A nanobody against a UspA family universal stress protein

The site on this bacterial nucleotide-binding universal stress protein posed a problem of mixed chemistry. A helix bearing charged and polar side chains lay beside a loop and a partly hydrophobic strand, so a binder had to accommodate charges, hydrogen-bonding groups and nonpolar surface close together. All structures and outcomes here were computed, and none was measured.

Target sequence: MDPKILIPVDDSPTAQKTVQSVIEQRKRFPRKLTLLYVINQEQLAYRMIPDFQMDMVKDNARKAGRQLLERYGAQLQDVGFTCELIMETGEPRQVITRTANKQDFQLLVIGRHEGGGEIRDVIFGSVANHVLHNVRCPVLLF

Starting nanobody: QVQLQESGGGLVQPGGSLRLSCAASGTISGTAILGWYRQAPGKERELVASITSRGTANYAESVEGRFTISRDNVKNTLYLQMNSLKPEDTAMYYCRDIVGISWGQGTQVTVSS

The two are predicted to dock like this:
């Protein structure tokens, strides 16, 4: 009955605009939405963080992701949505693609990158470009 | 890590009422969104009701108008008032922080004549 809708989010302006667009179009969406936040494990590794600080950095990343999911979830609930909130660790493009395909999501909602119009990767960003090539369900771009 | 413990389930006749409680063993984040889930035999676990830290509640269509979720931030307790119970409400009920990944033991609600 209700289609499964996946909305990956992060702390970017693109994610903020995507959530705002869903709110503006709320009567065209089902009541149930699923938000996904991906902790980018590769960026943590590239920071050259000493082992004794790594547990604290991972904990802070989890806290930030939880707070971001709660903030977007509350905004969506304020206008009548019911939200599932998922937090995963991994490579964002792979996690988003795997989640959409393996959990049989029927629509993936992502935002457009605001970088310009000259090169496809610049326009869509690396996540959007990967998703468009690898996700089996329809993709809605805002 | 905060543990949430469910209680208040039981056997009740159709049309009856039950109030489920969910007590936290530690501090719940001031921004947490809390929810009640249920799982009937042979079915997937489903979100029945959720409530934001500001008190905004949302419900599954199947229980809207009959169930009321509430939270007491002073007591760190989440409640589910279930009225006009139907046999279809028979399930194991769980409370959880919606972002959480683990489940407690749950509390059984059985609606039977």
């Amino acid at each position: 009955m209700d289609p499964k809708i996946l909305i990956p989010v992060d702390d970017s302006p693109t994610a903020q605009k995507t959530v705002q667009s869903v709110i503006e179009q709320r009567k065209r969406f089902p009541r149930k939405l699923t938000l996904l936040y991906v902790i980018n494990q590769e960026q943590l590794a590239y920071r050259m963080i000493p082992d004794f600080q790594m547990d604290m950095v991972k904990d802070n990343a989890r806290k930030a992701g939880r707070q971001l999911l709660e903030r977007y979830g509350a905004q969506l609930q304020d206008v009548g949505f019911t939200c599932e909130l998922i937090m995963e660790t991994g490579e964002p493009r792979q996690v988003i693609t795997r989640t959409a395909n393996k959990q049989d999501f029927q629509l993936l909602v992502i935002g457009r990158h605001e970088g310009g119009g000259e090169i496809r990767d610049v326009i869509f960003g690396s996540v959007a470009n990967h998703v468009l090539h690898n996700v089996r369900c329809p993709v809605l771009l805002f | 890590q905060v543990q949430l413990q469910e209680s208040g389930g039981g056997l009740v006749q159709p049309g009856g009422s039950l109030r489920l409680s969910c007590a936290a063993s530690g501090t719940i984040s001031g921004t947490a969104i809390l929810g009640w889930y249920r799982q009937a035999p042979g079915k997937e676990r489903e979100l029945v009701a959720s409530i934001t830290s500001r008190g905004t509640a949302n419900y599954a269509e199947s229980v809207e108008g009959r169930f009321t979720i509430s939270r007491d931030n002073v007591k760190n307790t989440l409640y589910l008032q279930m009225n006009s119970l139907k046999p279809e409400d028979t399930a194991m009920y769980y409370c959880r922080d919606i972002v959480g990944i683990s489940w407690g033991q749950g509390t059984q609600v059985t609606v039977s004549s």

Residues were numbered sequentially along each chain, without an antibody numbering scheme. Each round made substitutions in the best nanobody so far, called the parent, and was compared with it.

Round 1 changed Thr31 to Glu, Asn58 to Leu, Tyr59 to Phe and Gly100 to Ala. On the target, Thr31 had hydrogen-bonded to Glu70, Asn58 to Gln77 and the Tyr59 backbone to Arg31, while Gly100 grazed Arg66. The variant was a much poorer predicted binder and was dropped. It could not be placed reliably, but an acid facing Glu70 and the loss of the Asn58 amide were plausible causes.

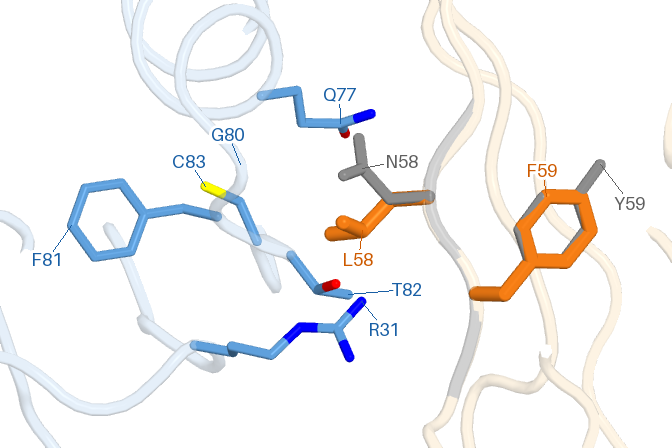
Asn58 to Leu and Tyr59 to Phe, overlaid on the parent's pose near target Arg31 and Gln77, with old side chains gray, new ones orange and target residues blue. In every panel, a dashed line is a polar contact in that particular model; the discussion ignores those that don't recur across predictions.

Round 2 changed Ile33 to Phe in CDR1 and Ile98 to Tyr in CDR3. The former had rested on Glu70 and Gly73 of the target helix, the latter on target Leu85. Predicted binding was sharply reduced, and the parent stayed. No dependable pose emerged, though either ring may have been too bulky for a space that suited isoleucine.

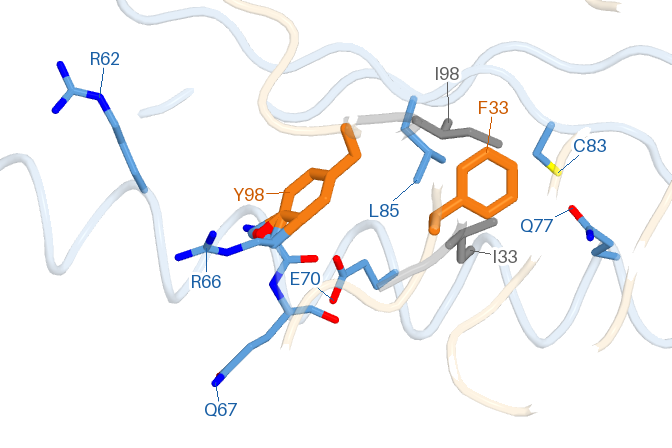
Ile33 to Phe and Ile98 to Tyr, with target residues including Glu70 and Leu85.

In round 3, two CDR2 residues changed, Ser50 to Arg and Tyr59 to Asn. Their hydrogen-bond partners on the target had been Gln77 and Arg31, respectively. The pair was expected to reduce affinity greatly and was not kept. The binding mode became uncertain; arginine might not have fitted where a small hydroxyl had reached Gln77.

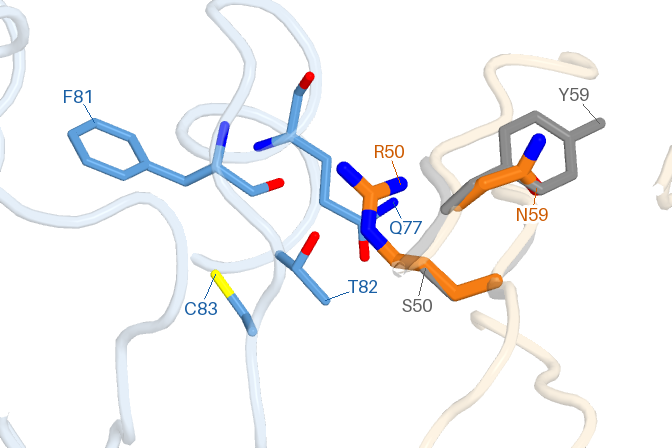
Ser50 to Arg and Tyr59 to Asn on the parent's pose, near target Gln77 and Cys83.

Round 4 combined Ser29 to Leu with Tyr59 to Arg. Ser29 had only brushed target Glu70, and Tyr59 had bonded to target Arg31 through its backbone. Predicted binding fell steeply, leaving the parent in place. There was no trustworthy pose, and the old contacts offered little explanation, since arginine retains the same backbone groups.

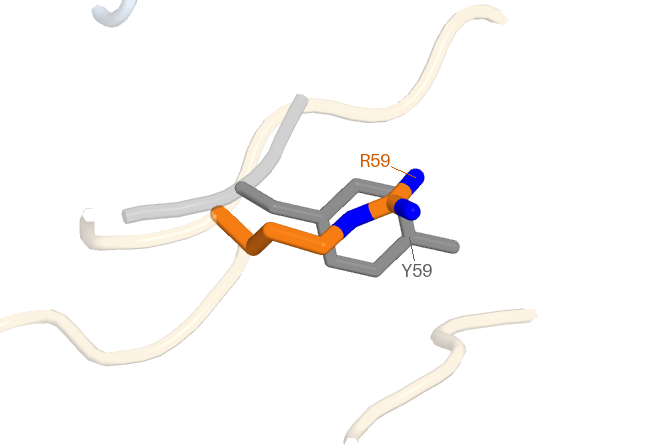
Tyr59 to Arg, with no target residue near enough to draw.

Round 5 changed Asn58 to Ser and Val99 to His. Asn58 had both bonded to and lain against target Gln77, and Val99 had packed against target Arg66 and Leu85. This made a far poorer predicted binder, which was set aside. Its position on the target was unresolved. Serine may have been too short for Gln77, or histidine too polar beside Leu85.

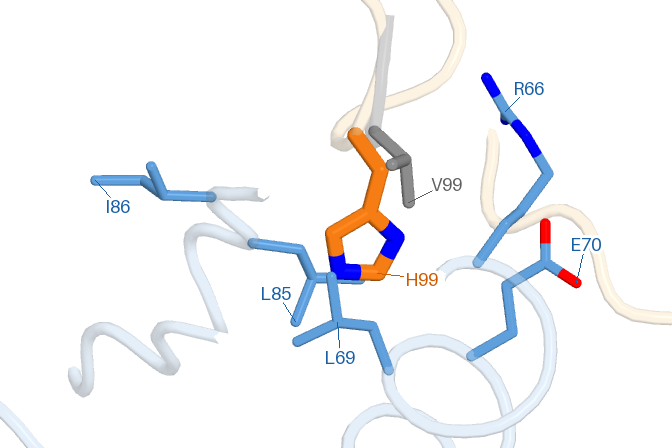
Val99 to His on the parent's pose, with target residues including Arg66, Leu69 and Leu85.

Round 6 brought Ser29 to Pro, Asn58 to Tyr, Ile98 to Glu and Gly100 to Ala. Ser29 and Gly100 had been marginal contacts, whereas Asn58 had engaged target Gln77 and Ile98 target Leu85. A large loss of affinity was predicted, and the parent was retained. No reliable complex was obtained, but putting a charge against leucine was one likely cost.

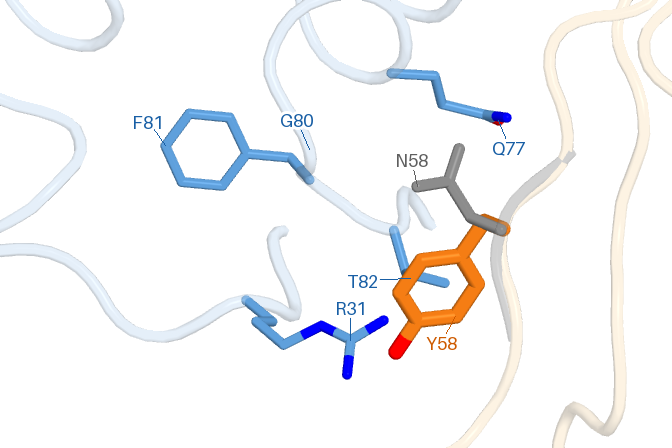
Asn58 to Tyr on the parent's pose, near target Gln77, Gly80 and Thr82.

Round 7 changed Thr31 to Asp and Gly100 to Thr. Thr31 had packed against and hydrogen-bonded to target Glu70, while Gly100 had scarcely met target Arg66. Predicted binding was greatly reduced, so neither was kept. The pose was uncertain. As in round 1, a carboxylate had replaced a hydroxyl that could donate a hydrogen bond to Glu70, which probably disfavored binding.

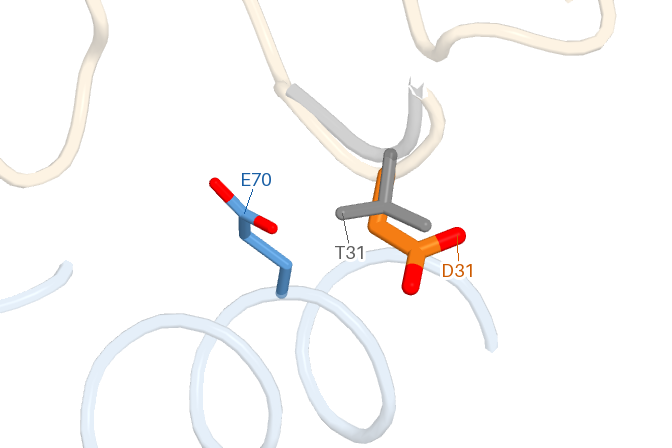
Thr31 to Asp on the parent's pose, beside target Glu70.

Round 8 paired Thr31 to Ile with Tyr59 to Lys, at the binder's hydrogen bonds to target Glu70 and Arg31. The variant was a much poorer predicted binder and went no further. It had no well-defined pose. Isoleucine kept threonine's branching but lacked its hydroxyl, which suggested that the hydrogen bond mattered, although the lysine could equally have been responsible.

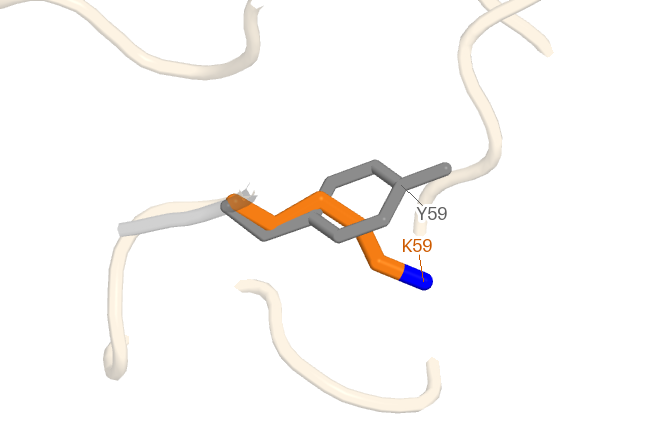
Tyr59 to Lys on the parent's pose, with no target residue within drawing range.

Round 9 changed Ile33 to Phe, Asn58 to Phe, Ile98 to Val and Gly100 to Leu. The old residues had met the target at Glu70 and Gly73, at Gln77, at Leu85 and, faintly, at Arg66, respectively. These substitutions were expected to reduce affinity severely and were discarded. No convincing pose was found. Phe33 may have crowded the helix, and Phe58 could not have replaced the amide's hydrogen bond.

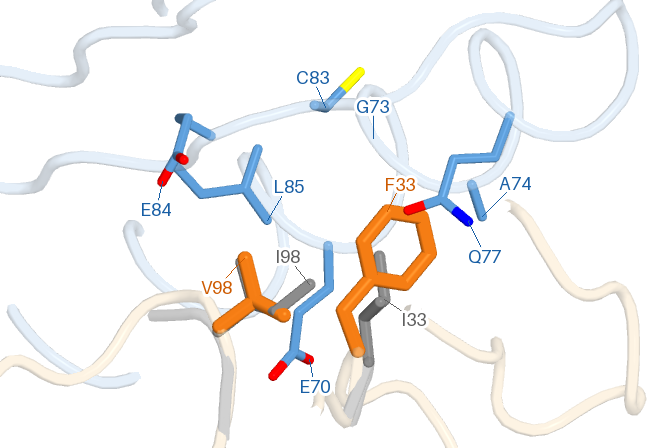
Ile33 to Phe and Ile98 to Val on the parent's pose, near target Glu70, Gly73 and Leu85.

Round 10 introduced Ala32 to Arg, Thr52 to Ser, Val99 to Trp and Gly100 to Glu. Thr52 had rested on target Ala74 and Gln77, and Val99 on target Arg66 and Leu85; the other two had hardly touched. Predicted binding was much reduced, and the parent stood. The complex was poorly defined, perhaps because tryptophan overfilled its site or serine gave up useful packing.

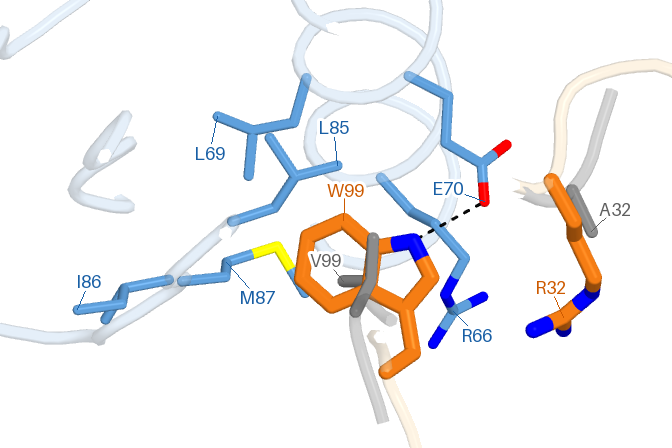
Val99 to Trp and Ala32 to Arg, with target residues including Arg66, Glu70 and Leu85.

Round 11 changed Ala32 to Lys, Thr56 to Tyr, Asn58 to Ile and Ile98 to Trp. On the target, Ala32 had skimmed Glu70, Thr56 had hydrogen-bonded to Asp78, Asn58 had bonded to Gln77 and Ile98 had touched Leu85. The result was a poorer predicted binder and was not adopted. Without a reliable pose, the added aromatic bulk and the nonpolar residue at 58 were only possible explanations.

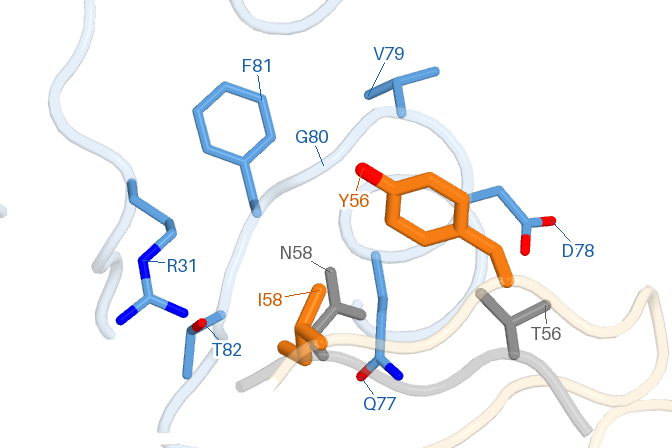
Asn58 to Ile and Thr56 to Tyr, near target Gln77, Asp78 and Gly80.

Round 12 changed Thr56 to Ile and Val99 to Leu. Thr56 had supplied the hydrogen bond to target Asp78, and Val99 had lain against target Arg66 and Leu85. Predicted binding was improved, and this variant became the parent. Ile56 gave up the Asp78 bond and packed against target Gln77. Leu99 kept valine's contacts while reaching target Leu69 and Glu70, and the binder's Asn58 gained a hydrogen bond to the backbone of target Gly80. Extra nonpolar contact without a bulky ring probably helped, though neither substitution was tested alone.

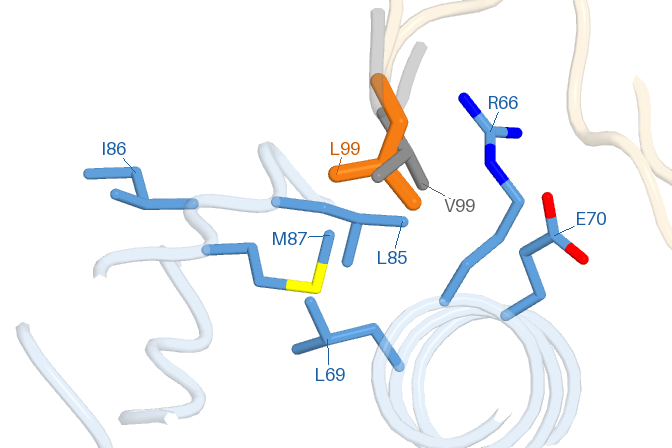
Val99 to Leu, with target residues including Arg66, Leu69, Glu70 and Leu85.

Round 13 changed Ser29 to Thr, Thr31 to Leu, Ile51 to Pro and Arg54 to Val. Thr31 had bonded to target Glu70, and the others had made glancing contact with target Glu70, Gln77 and Asp78, respectively. The set was expected to reduce affinity markedly and was rejected. No firm pose resulted. The Thr31 hydroxyl was again missing, and proline may have distorted CDR2.

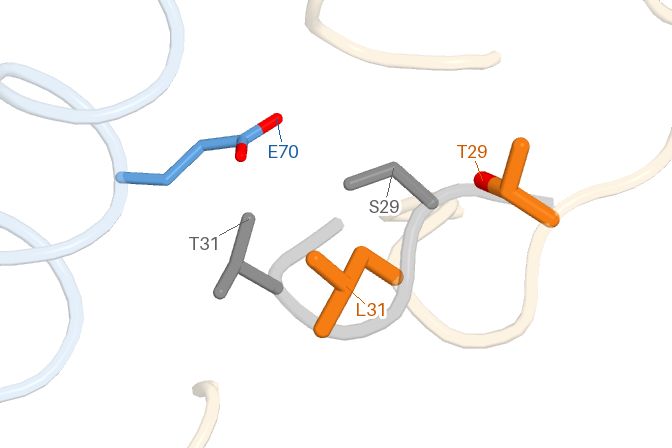
Thr31 to Leu and Ser29 to Thr on the parent's pose, beside target Glu70.

Round 14 tried Ser29 to Gly, Ala32 to Val, Ile56 to Arg and Tyr59 to Pro. The first two had lain at the fringe of target Glu70, Ile56 had packed on target Gln77, and the Tyr59 backbone had bonded to target Arg31. The variant was a far poorer predicted binder, so the parent remained. Its placement was doubtful. Proline may have bent the backbone at 59, or arginine may have lost the packing at 56.

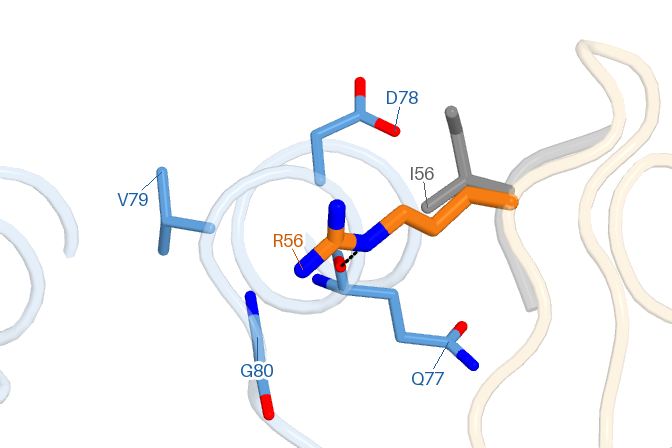
Ile56 to Arg, near target Gln77 and Asp78.

Round 15 changed Ser50 to Asn, Ser53 to Gly, Asn58 to Arg and Ile98 to Leu. Ser50 had bonded to target Gln77, Ser53 had no steady contact, and Ile98 had packed on target Leu85. Asn58 had bonded to target Gln77 and the backbone of Gly80 and Phe81, and touched Thr82. Together the substitutions were expected to enhance affinity greatly, and all were carried into a new parent.

Asn50 kept the Gln77 bond and added one to the backbone of target Cys83. Arg58 bonded to the backbone of target Gln77 and Phe81 and lay along those residues, Gly80 and Thr82. Leu98 stayed on Leu85, and Gly53 still had no steady partner. In the binder's framework, Tyr37 and Leu47 gained packing against target Glu84, with Tyr37 also hydrogen-bonding to it, while Thr31 and Leu99 stopped packing on Glu70. Longer polar side chains reaching exposed target backbone probably contributed, but no single substitution could be credited.

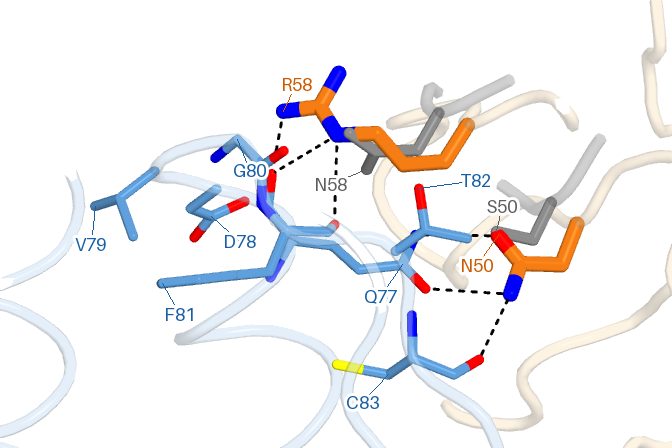
Asn58 to Arg and Ser50 to Asn, with target residues including Gln77, Phe81 and Cys83.

Round 16 changed Thr52 to Pro and Leu98 back to Ile. Thr52 had sat against target Ala74 and Gln77, and Leu98 against target Leu85. Predicted binding was strongly reduced, and the parent was kept. The model gave no reliable pose. Earlier parents had tolerated Ile98, so proline's constraint on CDR2 seemed the likelier cause.

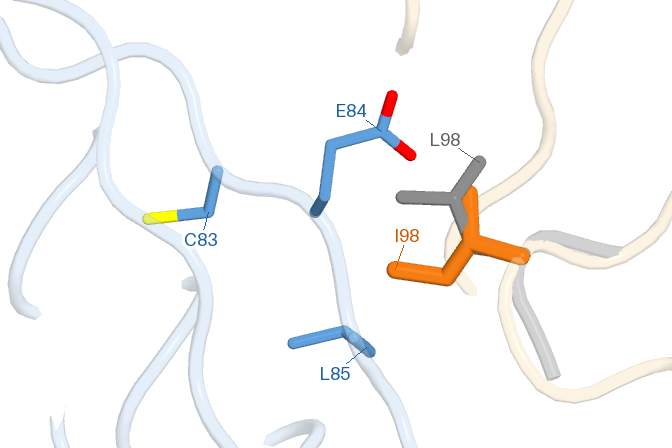
Leu98 to Ile on the parent's pose, near target Cys83, Glu84 and Leu85.

The best design was that of round 15, a much better predicted binder than the start, with a confidently modelled interface. It carried Asn50, Gly53, Ile56, Arg58, Leu98 and Leu99.

Final nanobody: QVQLQESGGGLVQPGGSLRLSCAASGTISGTAILGWYRQAPGKERELVANITGRGIARYAESVEGRFTISRDNVKNTLYLQMNSLKPEDTAMYYCRDLLGISWGQGTQVTVSS

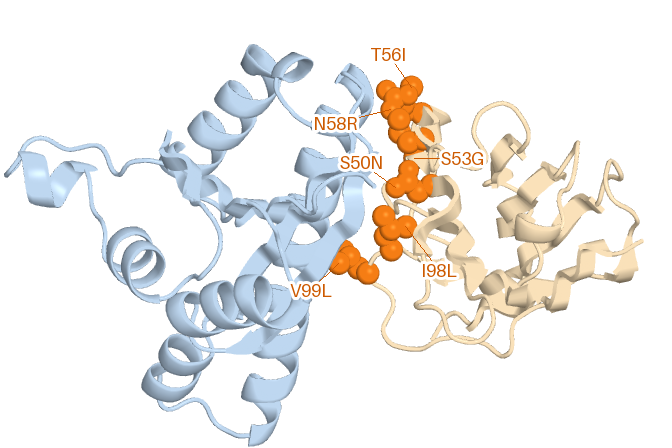
The final complex, with the target pale blue, the binder pale orange and side chains that differ from the start as orange spheres.

The predictions favored a CDR2 built around target Gln77, with a small amide at 50 and arginine at 58 bonding to nearby target backbone, and compact Thr52 and Ile56 packing alongside. In CDR3, they favored leucines at 98 and 99 against target Leu85, with Leu99 also covering Arg66, Leu69 and Ile86. The binder's Thr31 bonded to target Glu70, Ile33 fitted over Gly73, and framework Tyr37 and Leu47 met Glu84. Salt bridges joined binder Arg54, Glu64 and Asp97 to target Asp78, Arg31 and Arg66, respectively.

The predictions disfavored variants with acidic or nonpolar residues at 31, rings at 33, 56, 98 or 99, hydrophobic residues at 58, prolines in CDR2, or any tested replacement of Tyr59 or Gly100. Because substitutions always came in groups, these were patterns rather than proven individual effects.